# Recognition of a RelE/ParE family toxin by a nanobody

The target is a RelE/ParE family toxin from a type II toxin-antitoxin system of Coriobacteriales, or possibly one domain of it.

Target sequence: MPAPRILPAAYEDILNIADYRIREVGPNSAETITNRLLDTSDLLEETPLIGPLHHDPALQSMGYRKLLCGHYVCIYRIVDDIPIVYRVFHESQNYTADFLWEM

Starting nanobody (VHH): QVQLVETGGGLVQPGGSLRLSCTASGFTFGRYGMNWVRQAPGKGLEWLSGIDYKGGYISYADSVKGRFTISRDNAKNTLYLQMNSLQPDDTAVYFCARELSGLIPGTLSTLEYWGQGTQVTVSS

Predicted complex (target, then binder):
Amino acid sequence: MPAPRILPAAYEDILNIADYRIREVGPNSAETITNRLLDTSDLLEETPLIGPLHHDPALQSMGYRKLLCGHYVCIYRIVDDIPIVYRVFHESQNYTADFLWEM
Amino acid sequence: QVQLVETGGGLVQPGGSLRLSCTASGFTFGRYGMNWVRQAPGKGLEWLSGIDYKGGYISYADSVKGRFTISRDNAKNTLYLQMNSLQPDDTAVYFCARELSGLIPGTLSTLEYWGQGTQVTVSS
């Protein structure tokens, strides 16, 4: 399986998470969470179906999967055999409607 | 201990080319984004380019876009900067710098570790 592709919006999500951690906790916290998110994304190279199909029927019908990393959720799907990470949200966000709107 | 060593600087005529290298040790090179930054005489630091941990995302400052090419070889723990069409304004000390993580925000504020730099002089 090809290496996962992180879309610009997901890249920005991770950067915003890191920035929040730098400001609220410190640079070590930002390094830790960023490494965990990147390691989680990298799992998709070997195990692309590790994240279950999303529970929301609209997202599921389009093939979106979710993969948990601590309190964060990576939203991804397989397109042309490439795992593509679309967004990274905090588990407490009500992101489903906004994500569908952007599509 | 994190160590970054730049090489490949020198004197070059206007219009010429140089290739800089940055050899990394003391950390897992392939887990971190890497950047090139320069400091011209009497000037502040200027971020030039960054490349993420796998080479999948690359960014350039407008001042060098189209002339400079960043690349990395994770098997050799080495970062590169190919500099073409050099002008006197490109005279500076060039540093490589490691990000906090595998990502590259494109700013100086997240650059945690720096090399000692290599001098590039563009002069007739």

The site lies on the target's helices. It combines largely hydrophobic residues (Y11, I14, L15, A18, I22, P27, A30, L38) with polar ones (N28, T34, N35) and acidic ones (E31, D39, D42).

All structures and effects on binding come from computational prediction, and none is measured. Numbering is sequential along each chain, without an antibody scheme. Each mutant is made from the best nanobody so far, the incumbent, and compared with it. The first incumbent is the starting design, which cannot be placed reliably on the target.

## 1. R31Q

Predicted binding after R31Q is worse than that of the incumbent. This CDR1 edit trades a positive charge for a neutral amide, which may reduce attraction to an acidic surface. Neither design has a dependable pose, so no lost contact can be identified.

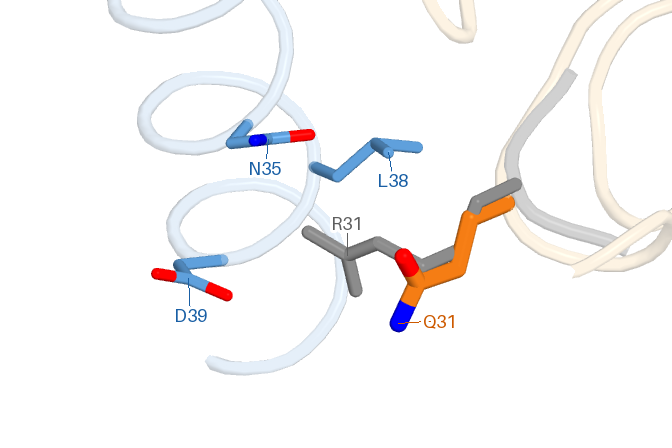
R31Q is shown with the old side chain in gray, the new one in orange, and target N35, L38 and D39 in blue. Throughout, dashed lines are the polar contacts of just the one model drawn; some don't hold up in repeat predictions, and the text doesn't count them.

## 2. D52S and L100D

According to the model, combining D52S with L100D likely diminishes binding. CDR2 loses a carboxylate, while CDR3 gains one in place of a hydrophobic side chain. With the binder's position uncertain before and after, either edit could be responsible.

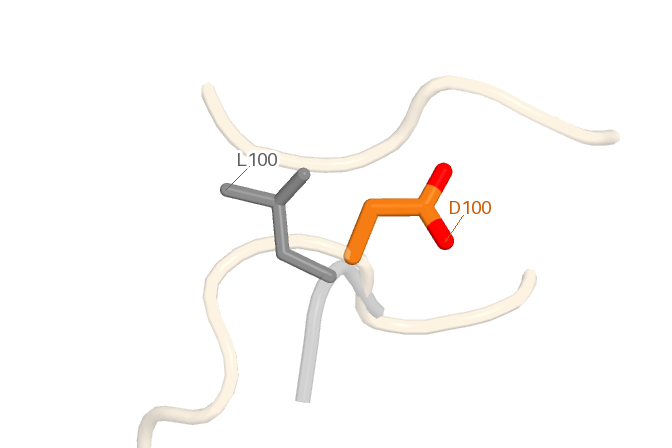
L100D is shown with the old binder laid onto the new pose and no target residue close enough to draw.

## 3. Y53R and L100R

The model estimates that Y53R with L100R reduces binding. Arginines replace an aromatic ring in CDR2 and an aliphatic side chain in CDR3. No trustworthy contacts emerge, but extra positive charge alone appears insufficient for this partly acidic site.

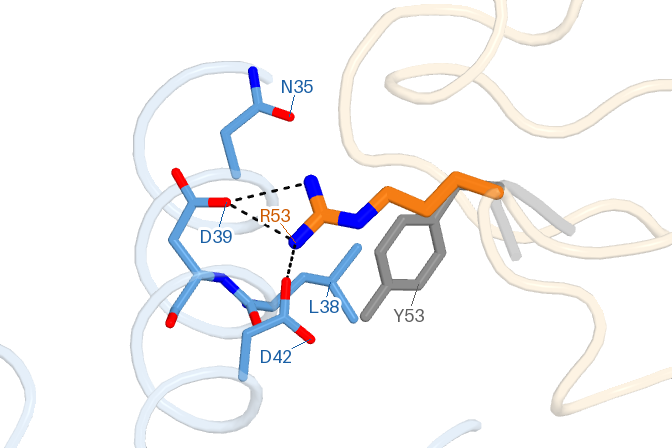
Y53R is shown with target N35, L38, D39 and D42.

## 4. K54R

In the K54R mutant, the predicted interaction is roughly preserved. The CDR2 edit keeps the positive charge while spreading it over a guanidinium group, a conservative change consistent with the result. The pose remains unresolved, and the edit is not retained.

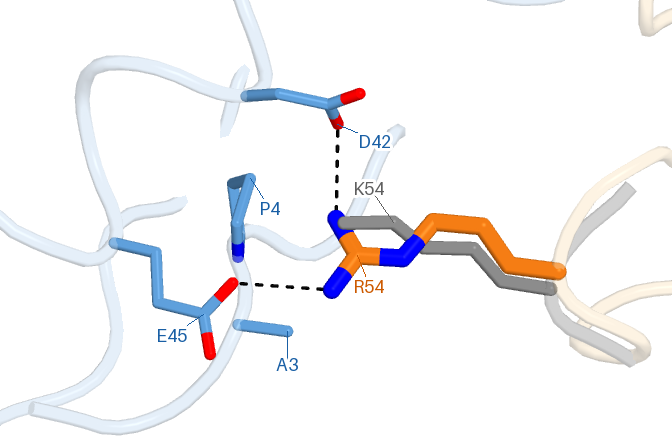
K54R is shown with target A3, P4, D42 and E45.

## 5. Y57R and I104P

For the mutant carrying Y57R and I104P, computed affinity declines. One edit replaces a CDR2 ring with a flexible cation, and the other restricts the CDR3 backbone. Their effects cannot be separated, and there are no reliable contacts to consult.

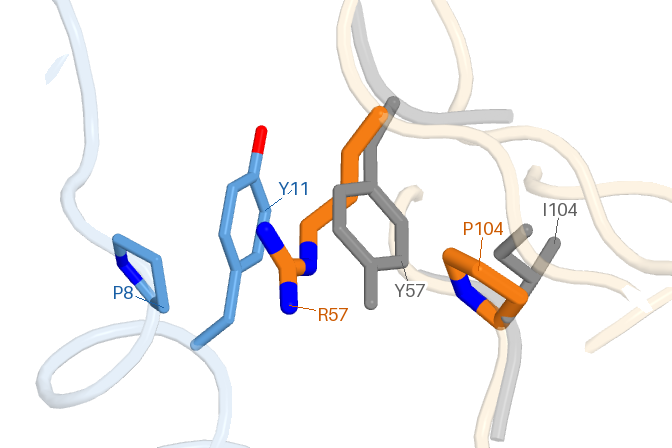
Y57R and I104P are shown with target P8 and Y11.

## 6. Y53F and P105V

After Y53F and P105V, modelled binding falls below that of the incumbent. Phenylalanine removes a hydroxyl from CDR2, while valine frees the CDR3 backbone from the proline ring. The binder finds no clear orientation, leaving the cause open.

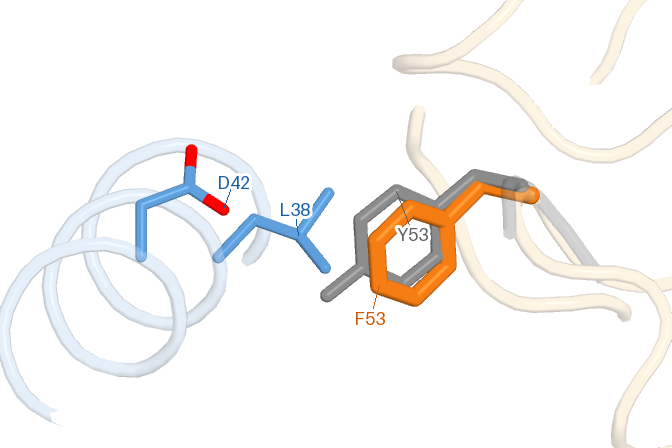
Y53F is shown with target L38 and D42.

## 7. Y53R and T107S

The prediction is that Y53R with T107S likely has little effect on binding. CDR2 gains a charge, and CDR3 loses a methyl group while keeping its hydroxyl. Placement stays uncertain, and the edits may be neutral or may offset each other. Neither is kept.

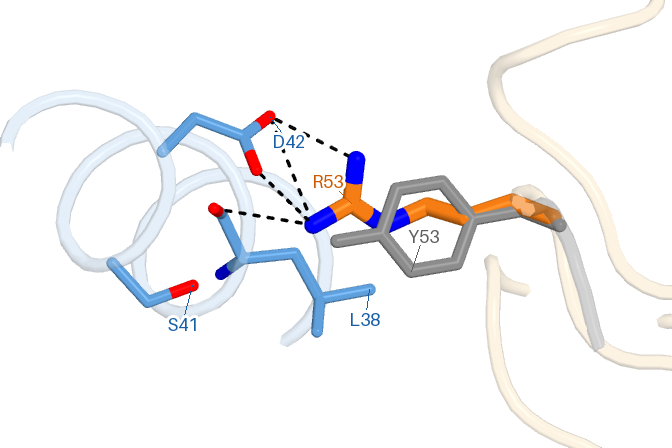
Y53R is shown with target L38, S41 and D42.

## 8. R31S and P105N

By the model's estimate, R31S with P105N leaves binding about the same. Unlike the incumbent, this mutant can be positioned: its S31 in CDR1 grazes target N35, and its N105 in CDR3 just reaches target L15. Such marginal contacts probably offer little, especially between a polar amide and leucine. The incumbent stays.

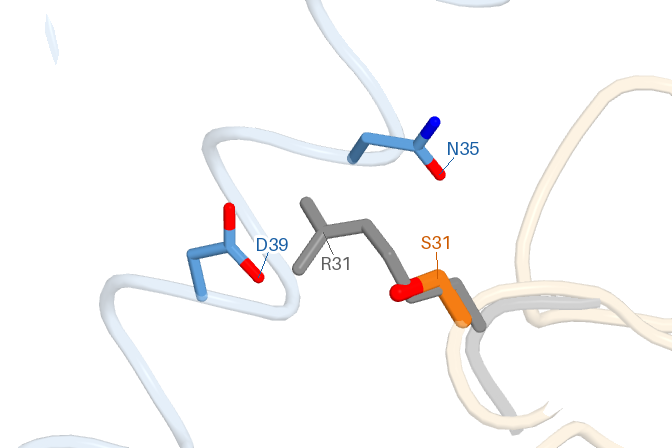
R31S is shown with target N35 and D39.

## 9. Y53H and L100I

With Y53H and L100I, the computed interaction is weakened. Histidine puts a smaller, more polar ring in CDR2, and isoleucine moves a CDR3 side chain's branch closer to the backbone. Neither design offers an interface definite enough to explain the loss.

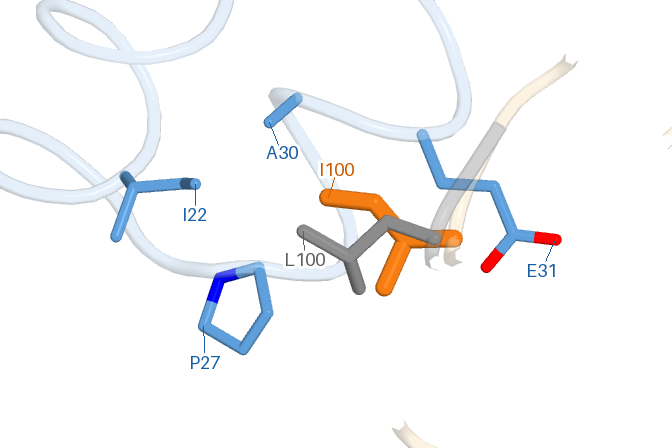
L100I is shown with target I22, P27, A30 and E31.

## 10. Y53K and L100N

For Y53K combined with L100N, predicted affinity drops. CDR2 and CDR3 both exchange readily buried side chains for ones that favor water. Lost hydrophobic surface is a possible cause, though no settled pose supports that inference.

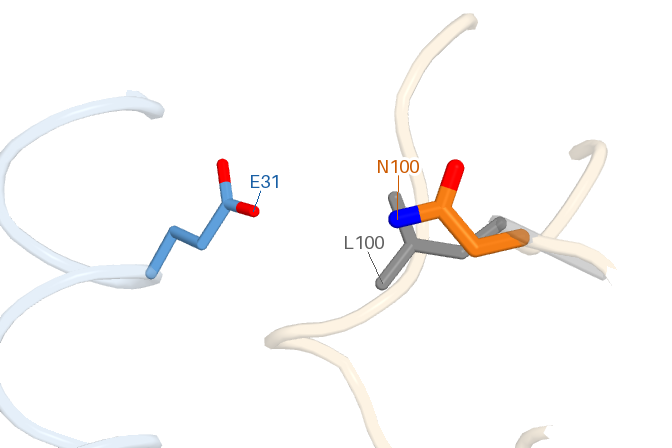
L100N is shown with target E31, with the old binder laid onto the new pose.

## 11. R31Q and Y53L

Binding after R31Q and Y53L is expected to be poorer than the incumbent's. The contacts are again undetermined. R31Q is already unfavorable alone, and replacing the CDR2 tyrosine with leucine does not rescue it.

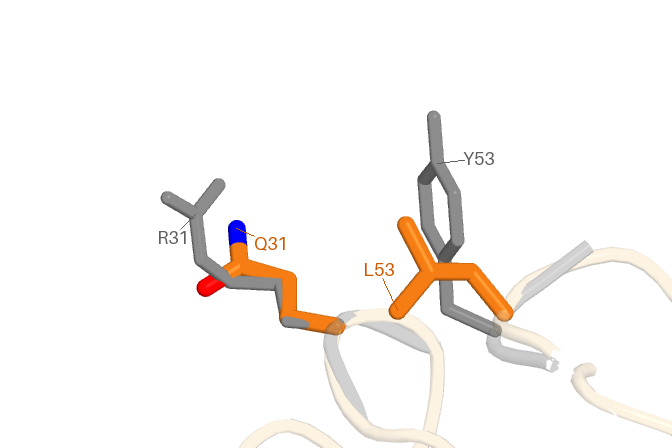
Y53L and R31Q are shown with the old binder laid onto the new pose and no target residue near enough to draw.

## 12. R31S and Y57F

The model suggests that R31S with Y57F likely weakens binding. CDR1 loses its arginine and CDR2 a hydroxyl, and no convincing pose results. Since R31S is tolerated alongside P105N, the accompanying edit appears to matter.

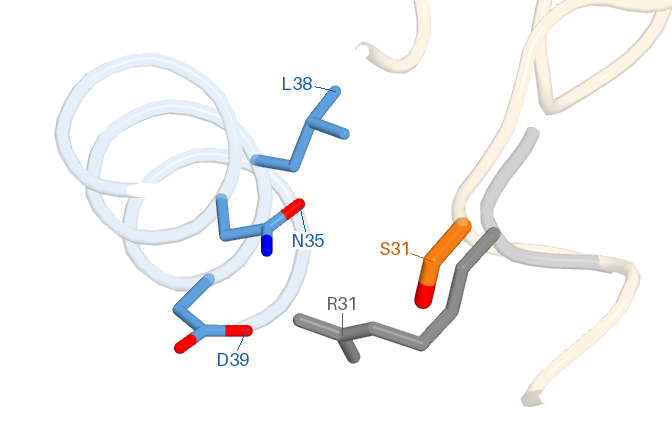
R31S is shown with target N35, L38 and D39.

## 13. Y53R and L103F

Y53R with L103F is estimated to diminish binding. The CDR2 arginine now accompanies a larger, more rigid side chain in CDR3. Its tolerance alongside T107S casts some suspicion on the phenylalanine, but the geometry is too uncertain to establish a clash. The starting design remains the incumbent.

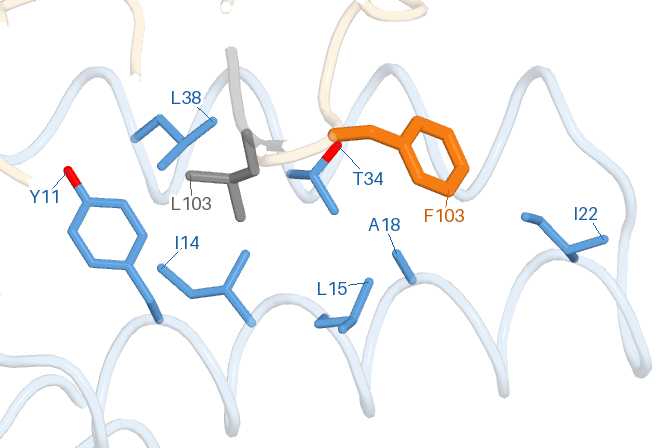
L103F is shown with target Y11, I14, L15, A18, I22, T34 and L38.

## 14. P105Y and E112Y

In the mutant with P105Y and E112Y, the predicted interaction is strengthened. Where the incumbent has no defined interface, both new CDR3 tyrosines find partners: Y105 rests against target L15 and A18, and Y112 against target P27.

Broad aromatic rings plausibly suit these nonpolar helix surfaces, and removing a glutamate may also ease repulsion from the target's acids. Neither edit is tested alone, so the credit belongs to the pair. Both are carried forward in the new incumbent.

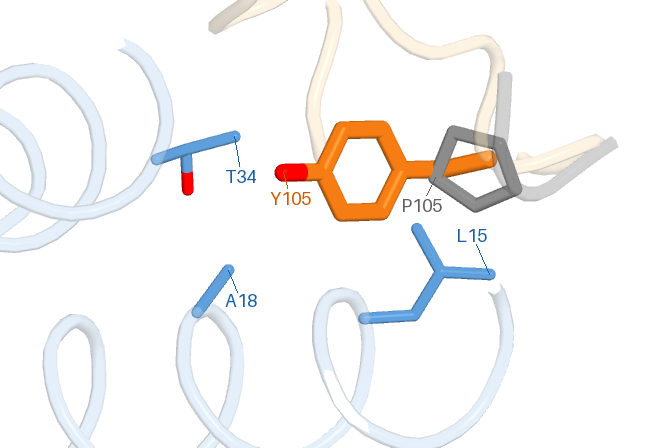
P105Y is shown with target L15, A18 and T34.

## 15. S101L and L103E

For the mutant with S101L and L103E, computed affinity declines sharply. In the incumbent's CDR3, S101 lies against target T34, while L103 nestles among target Y11, I14, L15, T34 and L38. After the edits, the binder can no longer be placed with confidence.

A likely reason is that glutamate must shed water to enter a hydrophobic patch that offers no compensating charge. The bulkier L101 may also crowd the helix. Both edits are discarded.

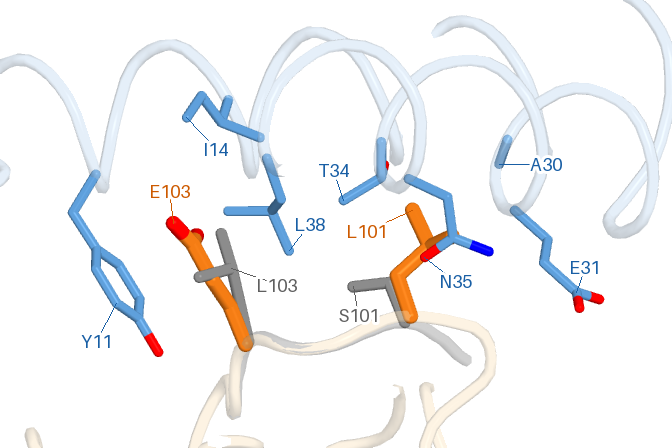
L103E and S101L are shown with target Y11, I14, A30, E31, T34, N35 and L38, with the mutant laid onto the earlier design's pose.

## 16. K54R

Predicted binding after K54R, made this time on the design containing Y105 and Y112, is on par with that of the incumbent. In CDR2, K54 forms a salt bridge with target D42, whereas R54 bridges to both D42 and E45. The added pairing brings no evident benefit, perhaps because the cost of desolvating and ordering the charges offsets their attraction. Lysine stays.

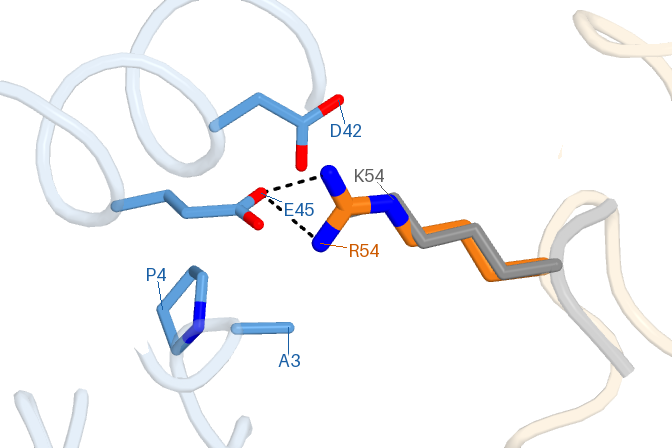
K54R is shown with target A3, P4, D42 and E45.

## 17. I104P

According to the model, I104P likely enhances binding by a large margin. The local contacts do not explain this: I104 in CDR3 makes a backbone hydrogen bond to target Y11, whereas P104 merely brushes target L15.

Elsewhere, binder Y57 gains packing against target L15, binder S101 settles against target E31, and the backbone of binder G102 forms a hydrogen bond to target N35. In exchange, binder Y32 loses its hydrogen bond and packing with target E31, and binder L100 leaves target I22.

Proline may hold the loop in a shape that seats the whole interface better. The same edit accompanies a loss in mutant 5, where it is paired with Y57R and lacks the added tyrosines, so context appears important. Here it joins the incumbent.

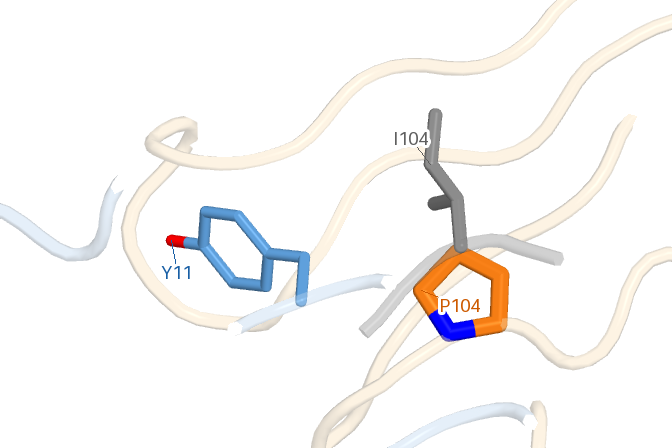
I104P is shown with target Y11.

## 18. D52S and Y53R

The model estimates that D52S with Y53R boosts binding. In CDR2, D52 makes a hydrogen bond to target Y11, which S52 scarcely reaches. Binder Y53 lies against target L38 and D42 and hydrogen bonds to the latter. Its replacement, R53, keeps the packing against L38, hydrogen bonds to that residue's backbone, and forms salt bridges with target D39 and D42.

Arginine seems suited to this boundary, with an aliphatic stem for the leucine and a charged tip for the acids. Removing the neighboring aspartate may reinforce the attraction. Y53R brings no gain in its earlier pairings on the starting design, so the benefit may depend on S52, on an already seated CDR3, or on both. The two edits are kept.

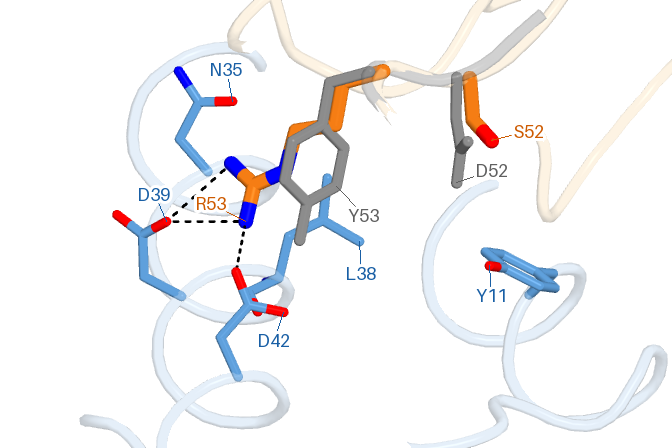
Y53R and D52S are shown with target Y11, N35, L38, D39 and D42.

## What the target wants from a binder

The best design overall is mutant 18, which carries D52S, Y53R, I104P, P105Y and E112Y. Its predicted binding is far better than that of the starting design, and its interface is modelled with confidence.

Final sequence: QVQLVETGGGLVQPGGSLRLSCTASGFTFGRYGMNWVRQAPGKGLEWLSGISRKGGYISYADSVKGRFTISRDNAKNTLYLQMNSLQPDDTAVYFCARELSGLPYGTLSTLYYWGQGTQVTVSS

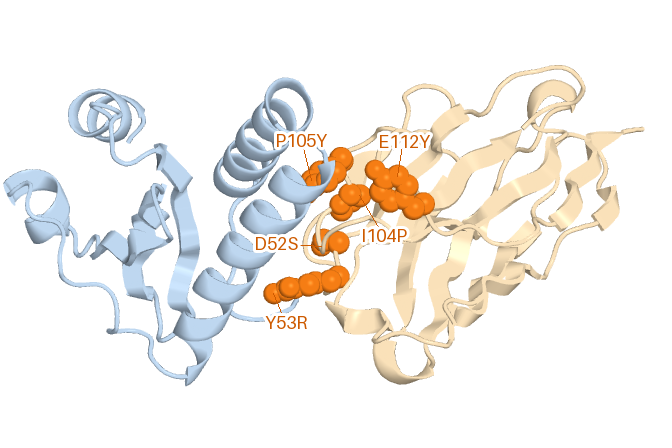
The whole final complex is shown with the target in pale blue, the binder in pale orange, and side chains that differ from the start as orange spheres.

The predictions favor a CDR3 that covers the hydrophobic face of the helices. Binder L103 supplies an aliphatic anchor against target Y11, I14, L15 and T34. Binder Y105 combines aromatic packing against target L15, A18, I22, A30 and T34 with hydrogen bonds to T34 and the backbone of A30. Between them, proline at 104 probably contributes loop shape. Nearby, binder L100 meets target P27 and E31, the small S101 fits against target E31 and T34, and G102 offers its backbone to target N35. Binder Y112 is retained but is not among the final interface's main contacts.

For the acidic patch, the predictions favor positive side chains: binder R31 pairs with target D39, R53 with D39 and D42, and K54 with D42. The binder's aromatic Y57 extends the packing over target Y11 and L15.

They argue against glutamine at binder position 31 and against combining a charge at 103 with bulk at 101. Every mutant replacing binder L100 or Y57 also fares worse, though always with a second edit and on the starting design. An extra salt bridge need not help, and the largest single step in predicted binding comes from an edit whose own residue makes almost no contact with the target.